A lone aspartate, set between an isoleucine and a glycine, carries the only charged side chain in this site on a dual OB-containing domain-containing protein from Gammaproteobacteria. Around it lies a surface made mostly of loops, mixing hydrophobic side chains with small polar ones. The binder is a nanobody, and residues are numbered sequentially along each chain, without an antibody numbering scheme.

Target sequence: MPSVQIVILAKSVKHGEHCVAGKCISTRRWYRPVSNLAGAELNHNQVMYRNIHGTYSVRPLQKIQMSFLQHAPLIHQPDNYLIDGIMWQQKYKINLDELD

Starting nanobody: QVQLVESGGGLVQAGGSLRLSCAASGYTSSIAFMGWYRQAPGKERELVAGIASGDGKTYYADSVKGRFTISRDNAKNTVYLQMNSLKPEDTAVYYCAAKLYDDISTMYWGQGTQVTVSS

Predicted structure:
Amino acid sequence: MPSVQIVILAKSVKHGEHCVAGKCISTRRWYRPVSNLAGAELNHNQVMYRNIHGTYSVRPLQKIQMSFLQHAPLIHQPDNYLIDGIMWQQKYKINLDELD
Amino acid sequence: QVQLVESGGGLVQAGGSLRLSCAASGYTSSIAFMGWYRQAPGKERELVAGIASGDGKTYYADSVKGRFTISRDNAKNTVYLQMNSLKPEDTAVYYCAAKLYDDISTMYWGQGTQVTVSS
């Protein structure tokens, strides 16, 4: 699967389990990252992103670059995607041609 | 670039076993994930089993849990899929796959190996 840039729209934490969801900027599809094919939620380390300043937990309304192993739908959670273990990134690439 | 070479496919009767191997060569220090996907005719390619390089976490499709085991030989950059208690529905082309840390948009694929399980 290609990597995707996601705007984080939901984040919750309960008993050390993290639920994160957002929409791909280009396709507008929902993405809910999961830690296994059964739809398990994420641990603290799995919701971290890196930028030039360091490593942080994702927050709502951030643009985060993510990659996945597979679409992993469940009947009531159709937007689940299996994480690949690669740390998420906050990239502020600005193409000078796009600024025209 | 990473090259992936699969071996170990073939024809086997239901209840039998096969062991697939996938050797990686080239830019192997950047491998973040190695695993196996399969594709049966008329179906989408699906993850069967995989292993992450960082923490060694393993992944399994529910349909193969308890029957298939993935393992890694780090010295050889090789992953193995032990497939036990094979069923006709396991019949597919099995593809080795790898993902690199420095190219997260690309999945690298082997050429595939046919596994056929007869009843």

In the starting model, the nanobody's Lys99 forms a salt bridge with that aspartate, Asp84. Phe33 and Tyr59 lie against the target's Leu69, while Ala32, Tyr101 and Ile104 gather around the target's Ile86. The nanobody's framework joins in through Tyr37 and Leu47, which hydrogen-bond to the target's Leu69 backbone and Gln70, respectively.

Each trial mutates the template, meaning the best design so far, and is compared with it. All structures and binding effects here are computed, and only experiments could confirm them.

Trial 1: what does F33I do in CDR1?

Prediction: It is very harmful. Isoleucine still touches the target's Leu69, as the phenylalanine did, and adds Asp84. Elsewhere, Tyr59 loses its hydrogen bond to the target's Ile83 backbone and Tyr101 leaves Ile86. A branched side chain may be a poor substitute for a flat ring here, even though both are hydrophobic.

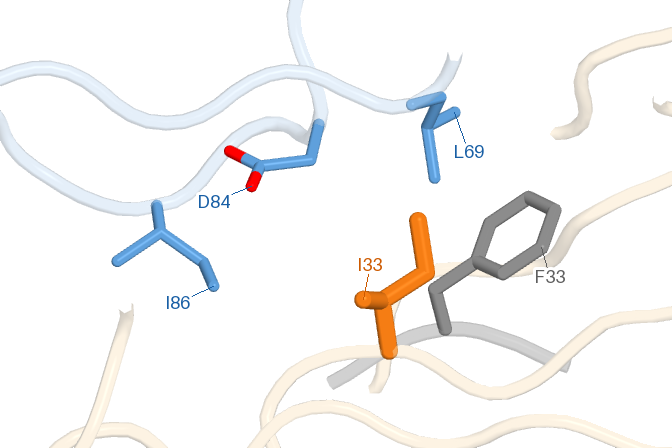
F33I near the target's Leu69, Asp84 and Ile86, with the old side chain in gray, the new one in orange and target residues in blue. Only one of the repeated predictions is pictured each time, with dashes for its possible hydrogen bonds; the text counts only contacts that most of the models share.

Trial 2: how does A52V+I104N, in CDR2 and CDR3, compare?

Prediction: It ranks worse. Val52 only grazes the target's Asp84 and Gly85, adding little over alanine. Asn104 keeps the isoleucine's contacts with Ser67 and Ile86 and hydrogen-bonds to Ser67, but gives up Ser3, while Tyr101 slips off Ile86. The new hydrogen bond may not repay the loss of hydrophobic cover, though either mutation could be responsible.

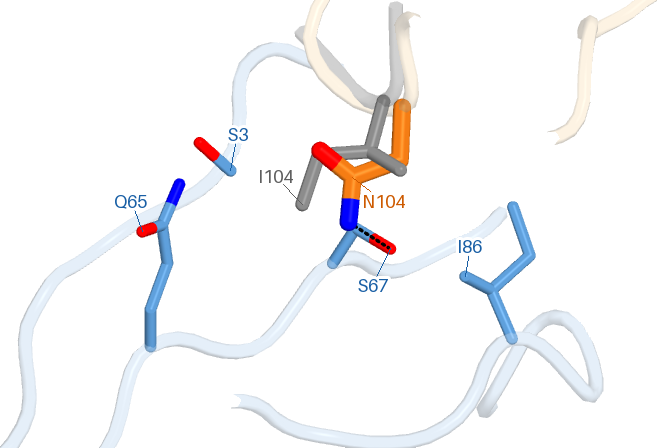
I104N with the target's Ser3, Gln65, Ser67 and Ile86.

Trial 3: what about A52K+S53F, side by side in CDR2?

Prediction: Predicted affinity is lower. Lys52 settles against the target's Gly85 without forming a salt bridge to nearby Asp84, and Phe53, like the serine before it, finds no lasting partner. The interface also shifts. Tyr59 trades the target's Leu69 and Ile83 for Ser35 and Asn36, Ile104 picks up Met66, and Lys99 loses its hydrogen bond to the Phe68 backbone.

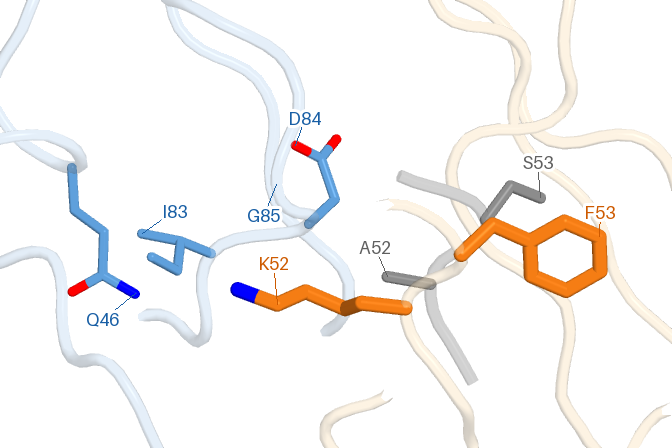
A52K+S53F with the target's Gln46, Ile83, Asp84 and Gly85.

Trial 4: how does CDR3 take I104Y+S105H?

Prediction: This variant is less likely to bind, by the model. Tyr104 keeps the isoleucine's partners and extends to the target's Gln65. His105, however, merely rests against Ser3, where serine made a hydrogen bond, and Tyr59 loses its bond to Ile83. The added bulk seems not to make up for those polar contacts.

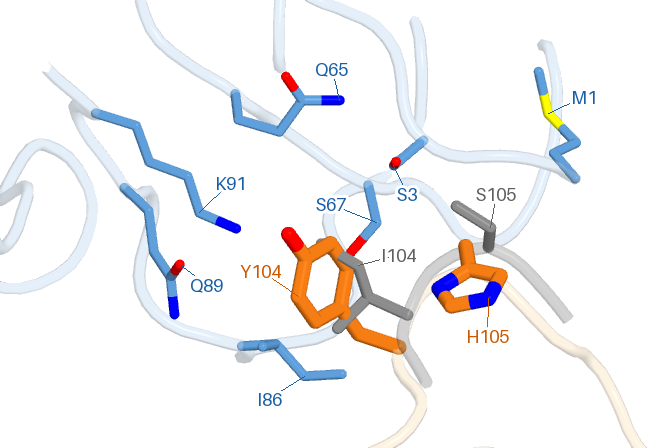
I104Y+S105H among the target's Ser3, Gln65, Ser67 and Ile86.

Trial 5: what does I104P do in CDR3?

Prediction: It is helpful, and Pro104 enters the template. Proline keeps only the contact with the target's Ile86, letting go of Ser3 and Ser67, and Tyr59's bond to Ile83 drops out too. The contacts alone do not explain the gain. Proline restricts the backbone, so it may hold the loop in a shape that suits the target.

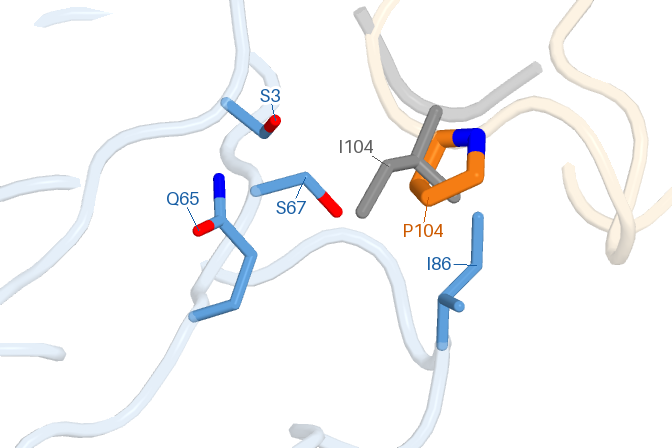
I104P with the target's Ser3, Gln65, Ser67 and Ile86.

Trial 6: what follows from K99N, also in CDR3?

Prediction: The design ranks far worse, and the model cannot place it reliably on the target. Lysine pairs with the target's Asp84, lies along Ile86 and hydrogen-bonds to the Phe68 backbone. Asparagine is shorter and neutral, so it probably lacks both the reach and the charge for this job.

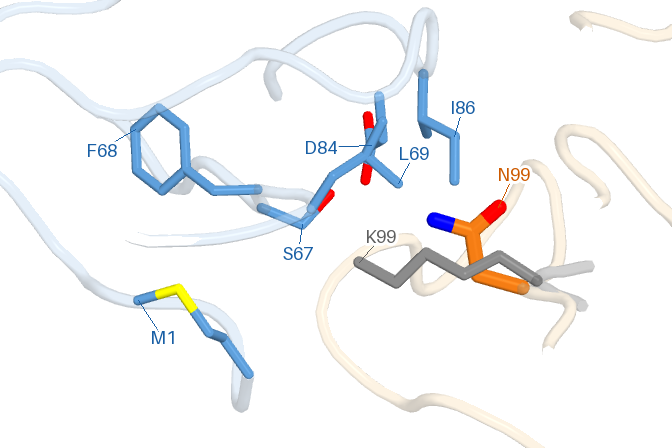
K99N laid onto the template's pose, near the target's Phe68, Asp84 and Ile86.

Trial 7: how does F33Y+K99R fare?

Prediction: The pair is very harmful, and no dependable binding pose emerges. Both mutations look conservative. Yet tyrosine adds a hydroxyl to the ring that meets the target's Leu69, and arginine brings a broader charged group to the space between Asp84 and Phe68. Either might fit poorly, and this trial cannot separate them.

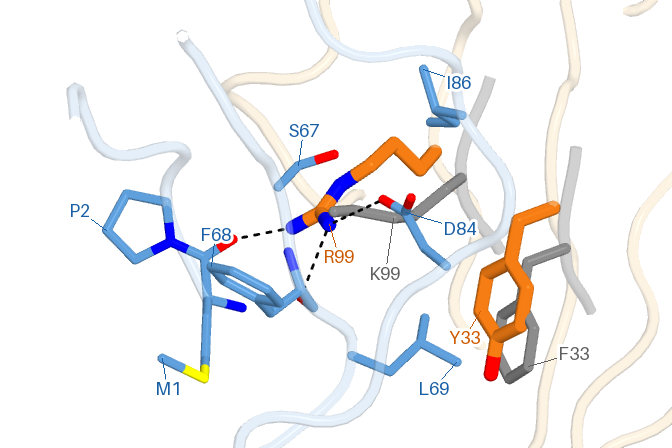
F33Y+K99R with the target's Phe68, Leu69, Asp84 and Ile86.

Trial 8: what happens with F33H?

Prediction: Predicted affinity is much lower. Histidine still meets the target's Leu69 and Tyr59 gains Asn36, but the framework's Tyr37 loses its hydrogen bond to the Leu69 backbone. A smaller, more polar ring is probably a poorer partner for leucine.

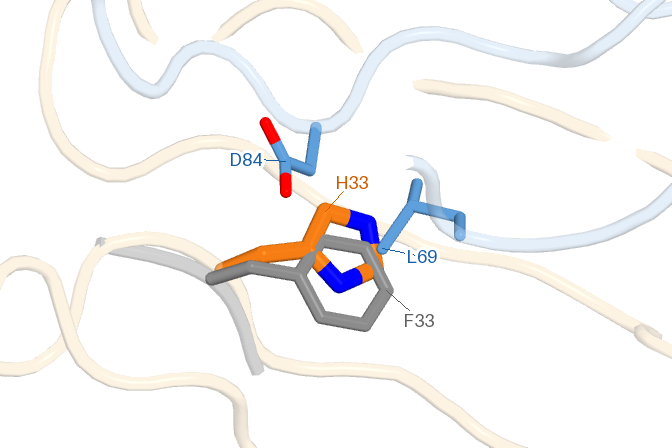
F33H beside the target's Leu69 and Asp84.

Trial 9: and what of F33G?

Prediction: It ranks far worse, with no pose the model can settle on. Glycine removes the side chain that covered the target's Leu69, likely leaving a gap and loosening CDR1. Together with the isoleucine and histidine results, this suggests that size, flatness and hydrophobicity all count here.

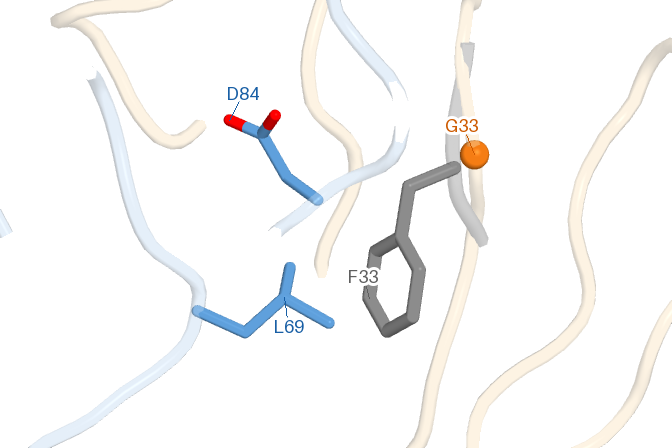
F33G laid onto the template's pose, beside the target's Leu69 and Asp84.

Trial 10: what does A52L do in CDR2?

Prediction: The design is more likely to bind, by the model, and Leu52 is carried forward. The template's alanine makes no consistent contact, whereas leucine reaches the target's Asp84 and rests against it. It may fill spare room beside the salt bridge and shield it from water. The earlier valine only brushed this spot, and lysine went to Gly85.

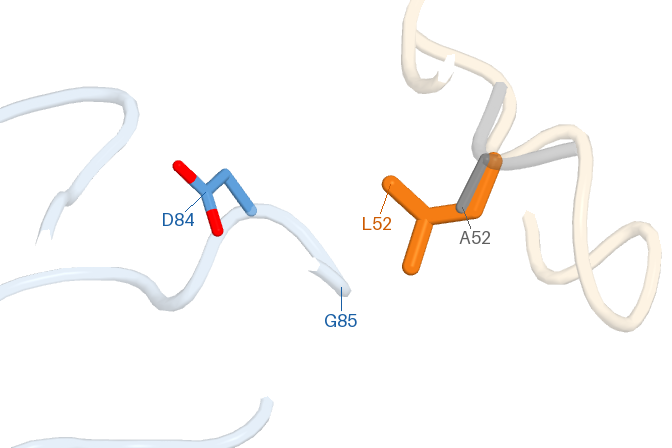
A52L beside the target's Asp84 and Gly85.

Trial 11: how does F33L+Y59M, spanning CDR1 and CDR2, compare?

Prediction: It ranks far worse. Leu33 touches the target's Leu69 and Asp84, much as isoleucine did. In this template Tyr59 meets Asn36, Leu69 and Leu82 and again bonds to the Ile83 backbone, but methionine keeps only the leucines. The framework hydrogen bonds from Tyr37 and Leu47 disappear, and Leu52 slides from Asp84 to Gly85. Earlier trials make the loss of Phe33 the likelier cause, though methionine may contribute.

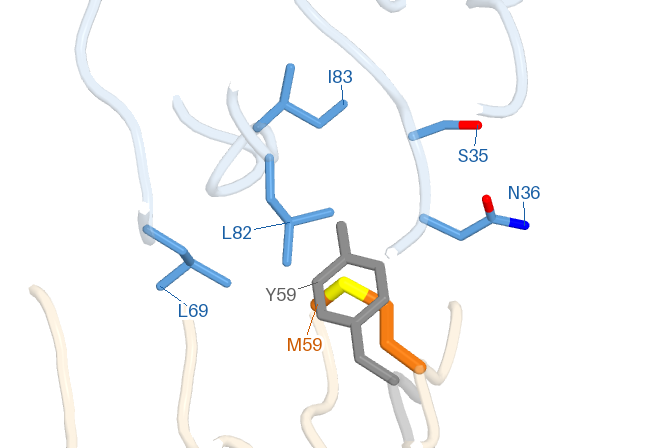
Y59M with the target's Asn36, Leu69, Leu82 and Ile83.

Trial 12: what does S105D do in CDR3?

Prediction: It is harmless but brings no gain, so serine stays. Aspartate hydrogen-bonds to both the side chain and the backbone of the target's Ser3, just as serine does in this template, and Lys57 adds a contact with Ser35. Either small polar residue appears able to serve here.

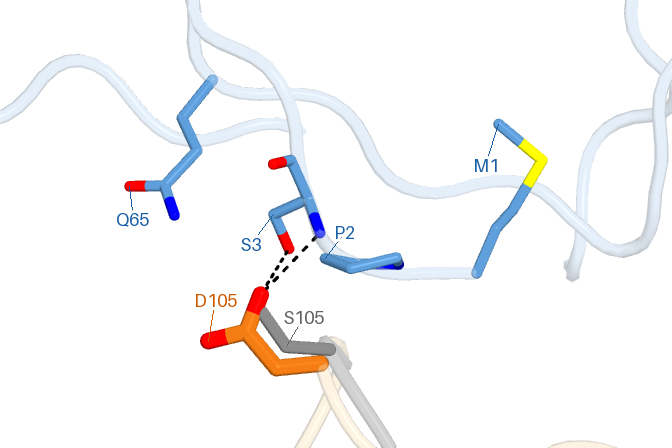
S105D near the target's Met1, Pro2, Ser3 and Gln65.

Trial 13: how does CDR1 take S29Y?

Prediction: Predicted affinity is essentially unchanged, and the mutation is not kept. Neither serine nor tyrosine holds a contact with the target, so the larger ring apparently has nothing to work on.

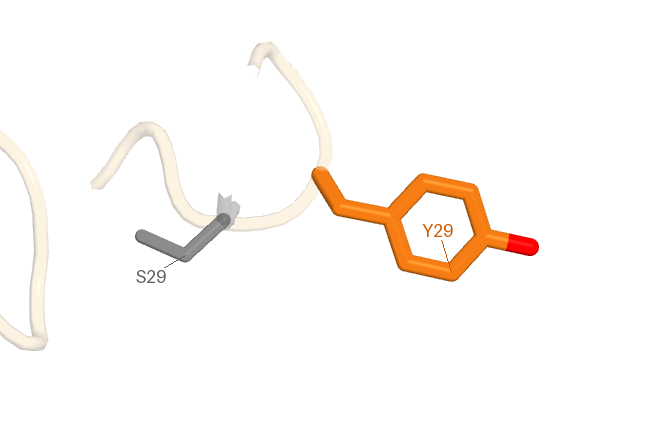
S29Y, with no target residue close enough to be drawn.

Trial 14: what comes of F33I+Y59R?

Prediction: The variant is far less likely to bind, by the model, which finds no convincing pose. Arginine puts a charge where tyrosine lay against the target's Leu69 and Leu82, which could be costly. However, F33I was already very harmful alone, so the arginine's share is unknown.

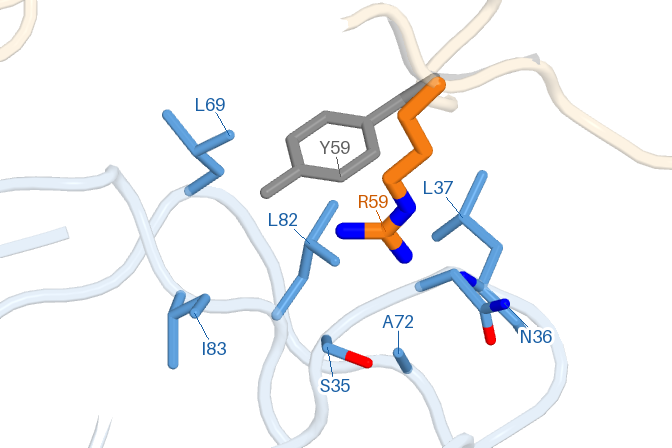
Y59R laid onto the template's pose, near the target's Asn36, Leu69, Leu82 and Ile83.

Trial 15: what about L52K+P104I?

Prediction: This combination is very harmful. Ile104 regains the target's Ser3 and Ser67, while Lys52 sits on Gly85 in place of leucine's contact with Asp84. Lys99 loses its bond to the Phe68 backbone, as it did in the earlier variant with Lys52, so a second lysine may disturb it. The pair also removes two residues that each helped when introduced alone.

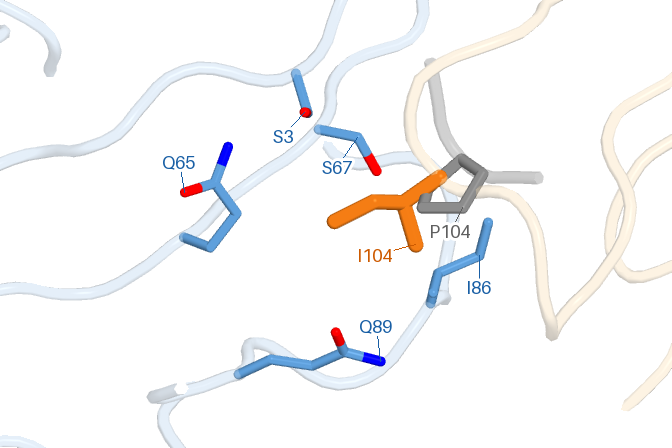
P104I with the target's Ser3, Gln65, Ser67 and Ile86.

Trial 16: what does Y59I do in CDR2?

Prediction: It ranks about the same, and the template stands. Isoleucine keeps the target's Leu82 and reaches Leu37, giving up Asn36, Leu69 and the bond to Ile83. The framework hydrogen bonds from Tyr37 and Leu47 vanish as well. The tie suggests that position 59 can do without a ring or hydroxyl, and that those framework bonds alone do not explain the large drops in earlier trials.

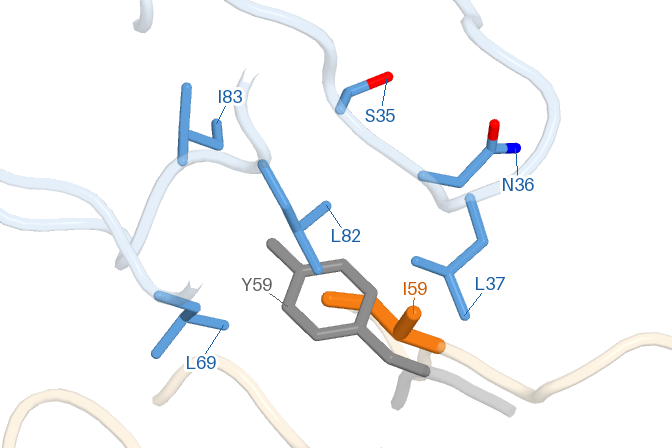
Y59I with the target's Asn36, Leu37, Leu69, Leu82 and Ile83.

Trial 17: how does T58L+Y59L fare in CDR2?

Prediction: Predicted affinity is higher, and both mutations join the template. Leu59 rests on the target's Asn36 and Leu82, without tyrosine's Leu69 contact or Ile83 bond, and the framework bonds survive. Leu58, like threonine, makes no lasting contact, but neighboring Lys57 gains a hydrogen bond to the Ser35 side chain. The pair may seat this stretch of CDR2 more snugly, though neither mutation can be credited alone.

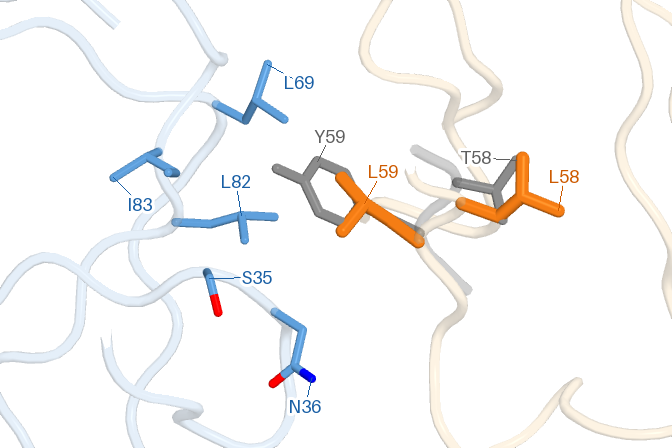
T58L+Y59L near the target's Ser35, Asn36, Leu69, Leu82 and Ile83.

The best design overall carries A52L+T58L+Y59L+I104P. It ranks far better than the starting nanobody, and its interface is predicted with confidence.

Final nanobody: QVQLVESGGGLVQAGGSLRLSCAASGYTSSIAFMGWYRQAPGKERELVAGILSGDGKLLYADSVKGRFTISRDNAKNTVYLQMNSLKPEDTAVYYCAAKLYDDPSTMYWGQGTQVTVSS

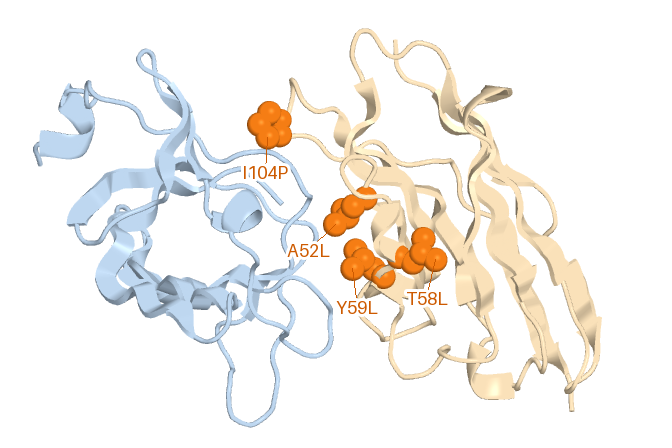
The whole final complex, with the target in pale blue, the nanobody in pale orange and the side chains that differ from the start as orange spheres.

For this target, the predictions favor an interface built on the nanobody's Phe33 and Lys99. Position 33 wants a flat, nonpolar ring against the target's Leu69, and every variant that replaces it ranks far worse. Position 99 wants a long, positively charged side chain that can pair with Asp84 and reach the Phe68 backbone. Arginine, tried only alongside F33Y, remains unproven as a substitute.

Around that core, the model prefers leucine at 52 against the target's Asp84, and proline at 104 against Ile86. Position 59 accepts several hydrophobic side chains against Leu82, with leucine doing best in the company of Leu58. A small hydrogen-bonding residue at 105, serine or aspartate, suits the target's Ser3.

The predictions argue against shrinking or neutralizing Lys99, swapping out Phe33 or placing lysine at 52. They give no reward for bulk that misses the target, as at position 29. Nor do they favor extra contacts for their own sake: proline at 104 touches less of the target than isoleucine and still ranks better.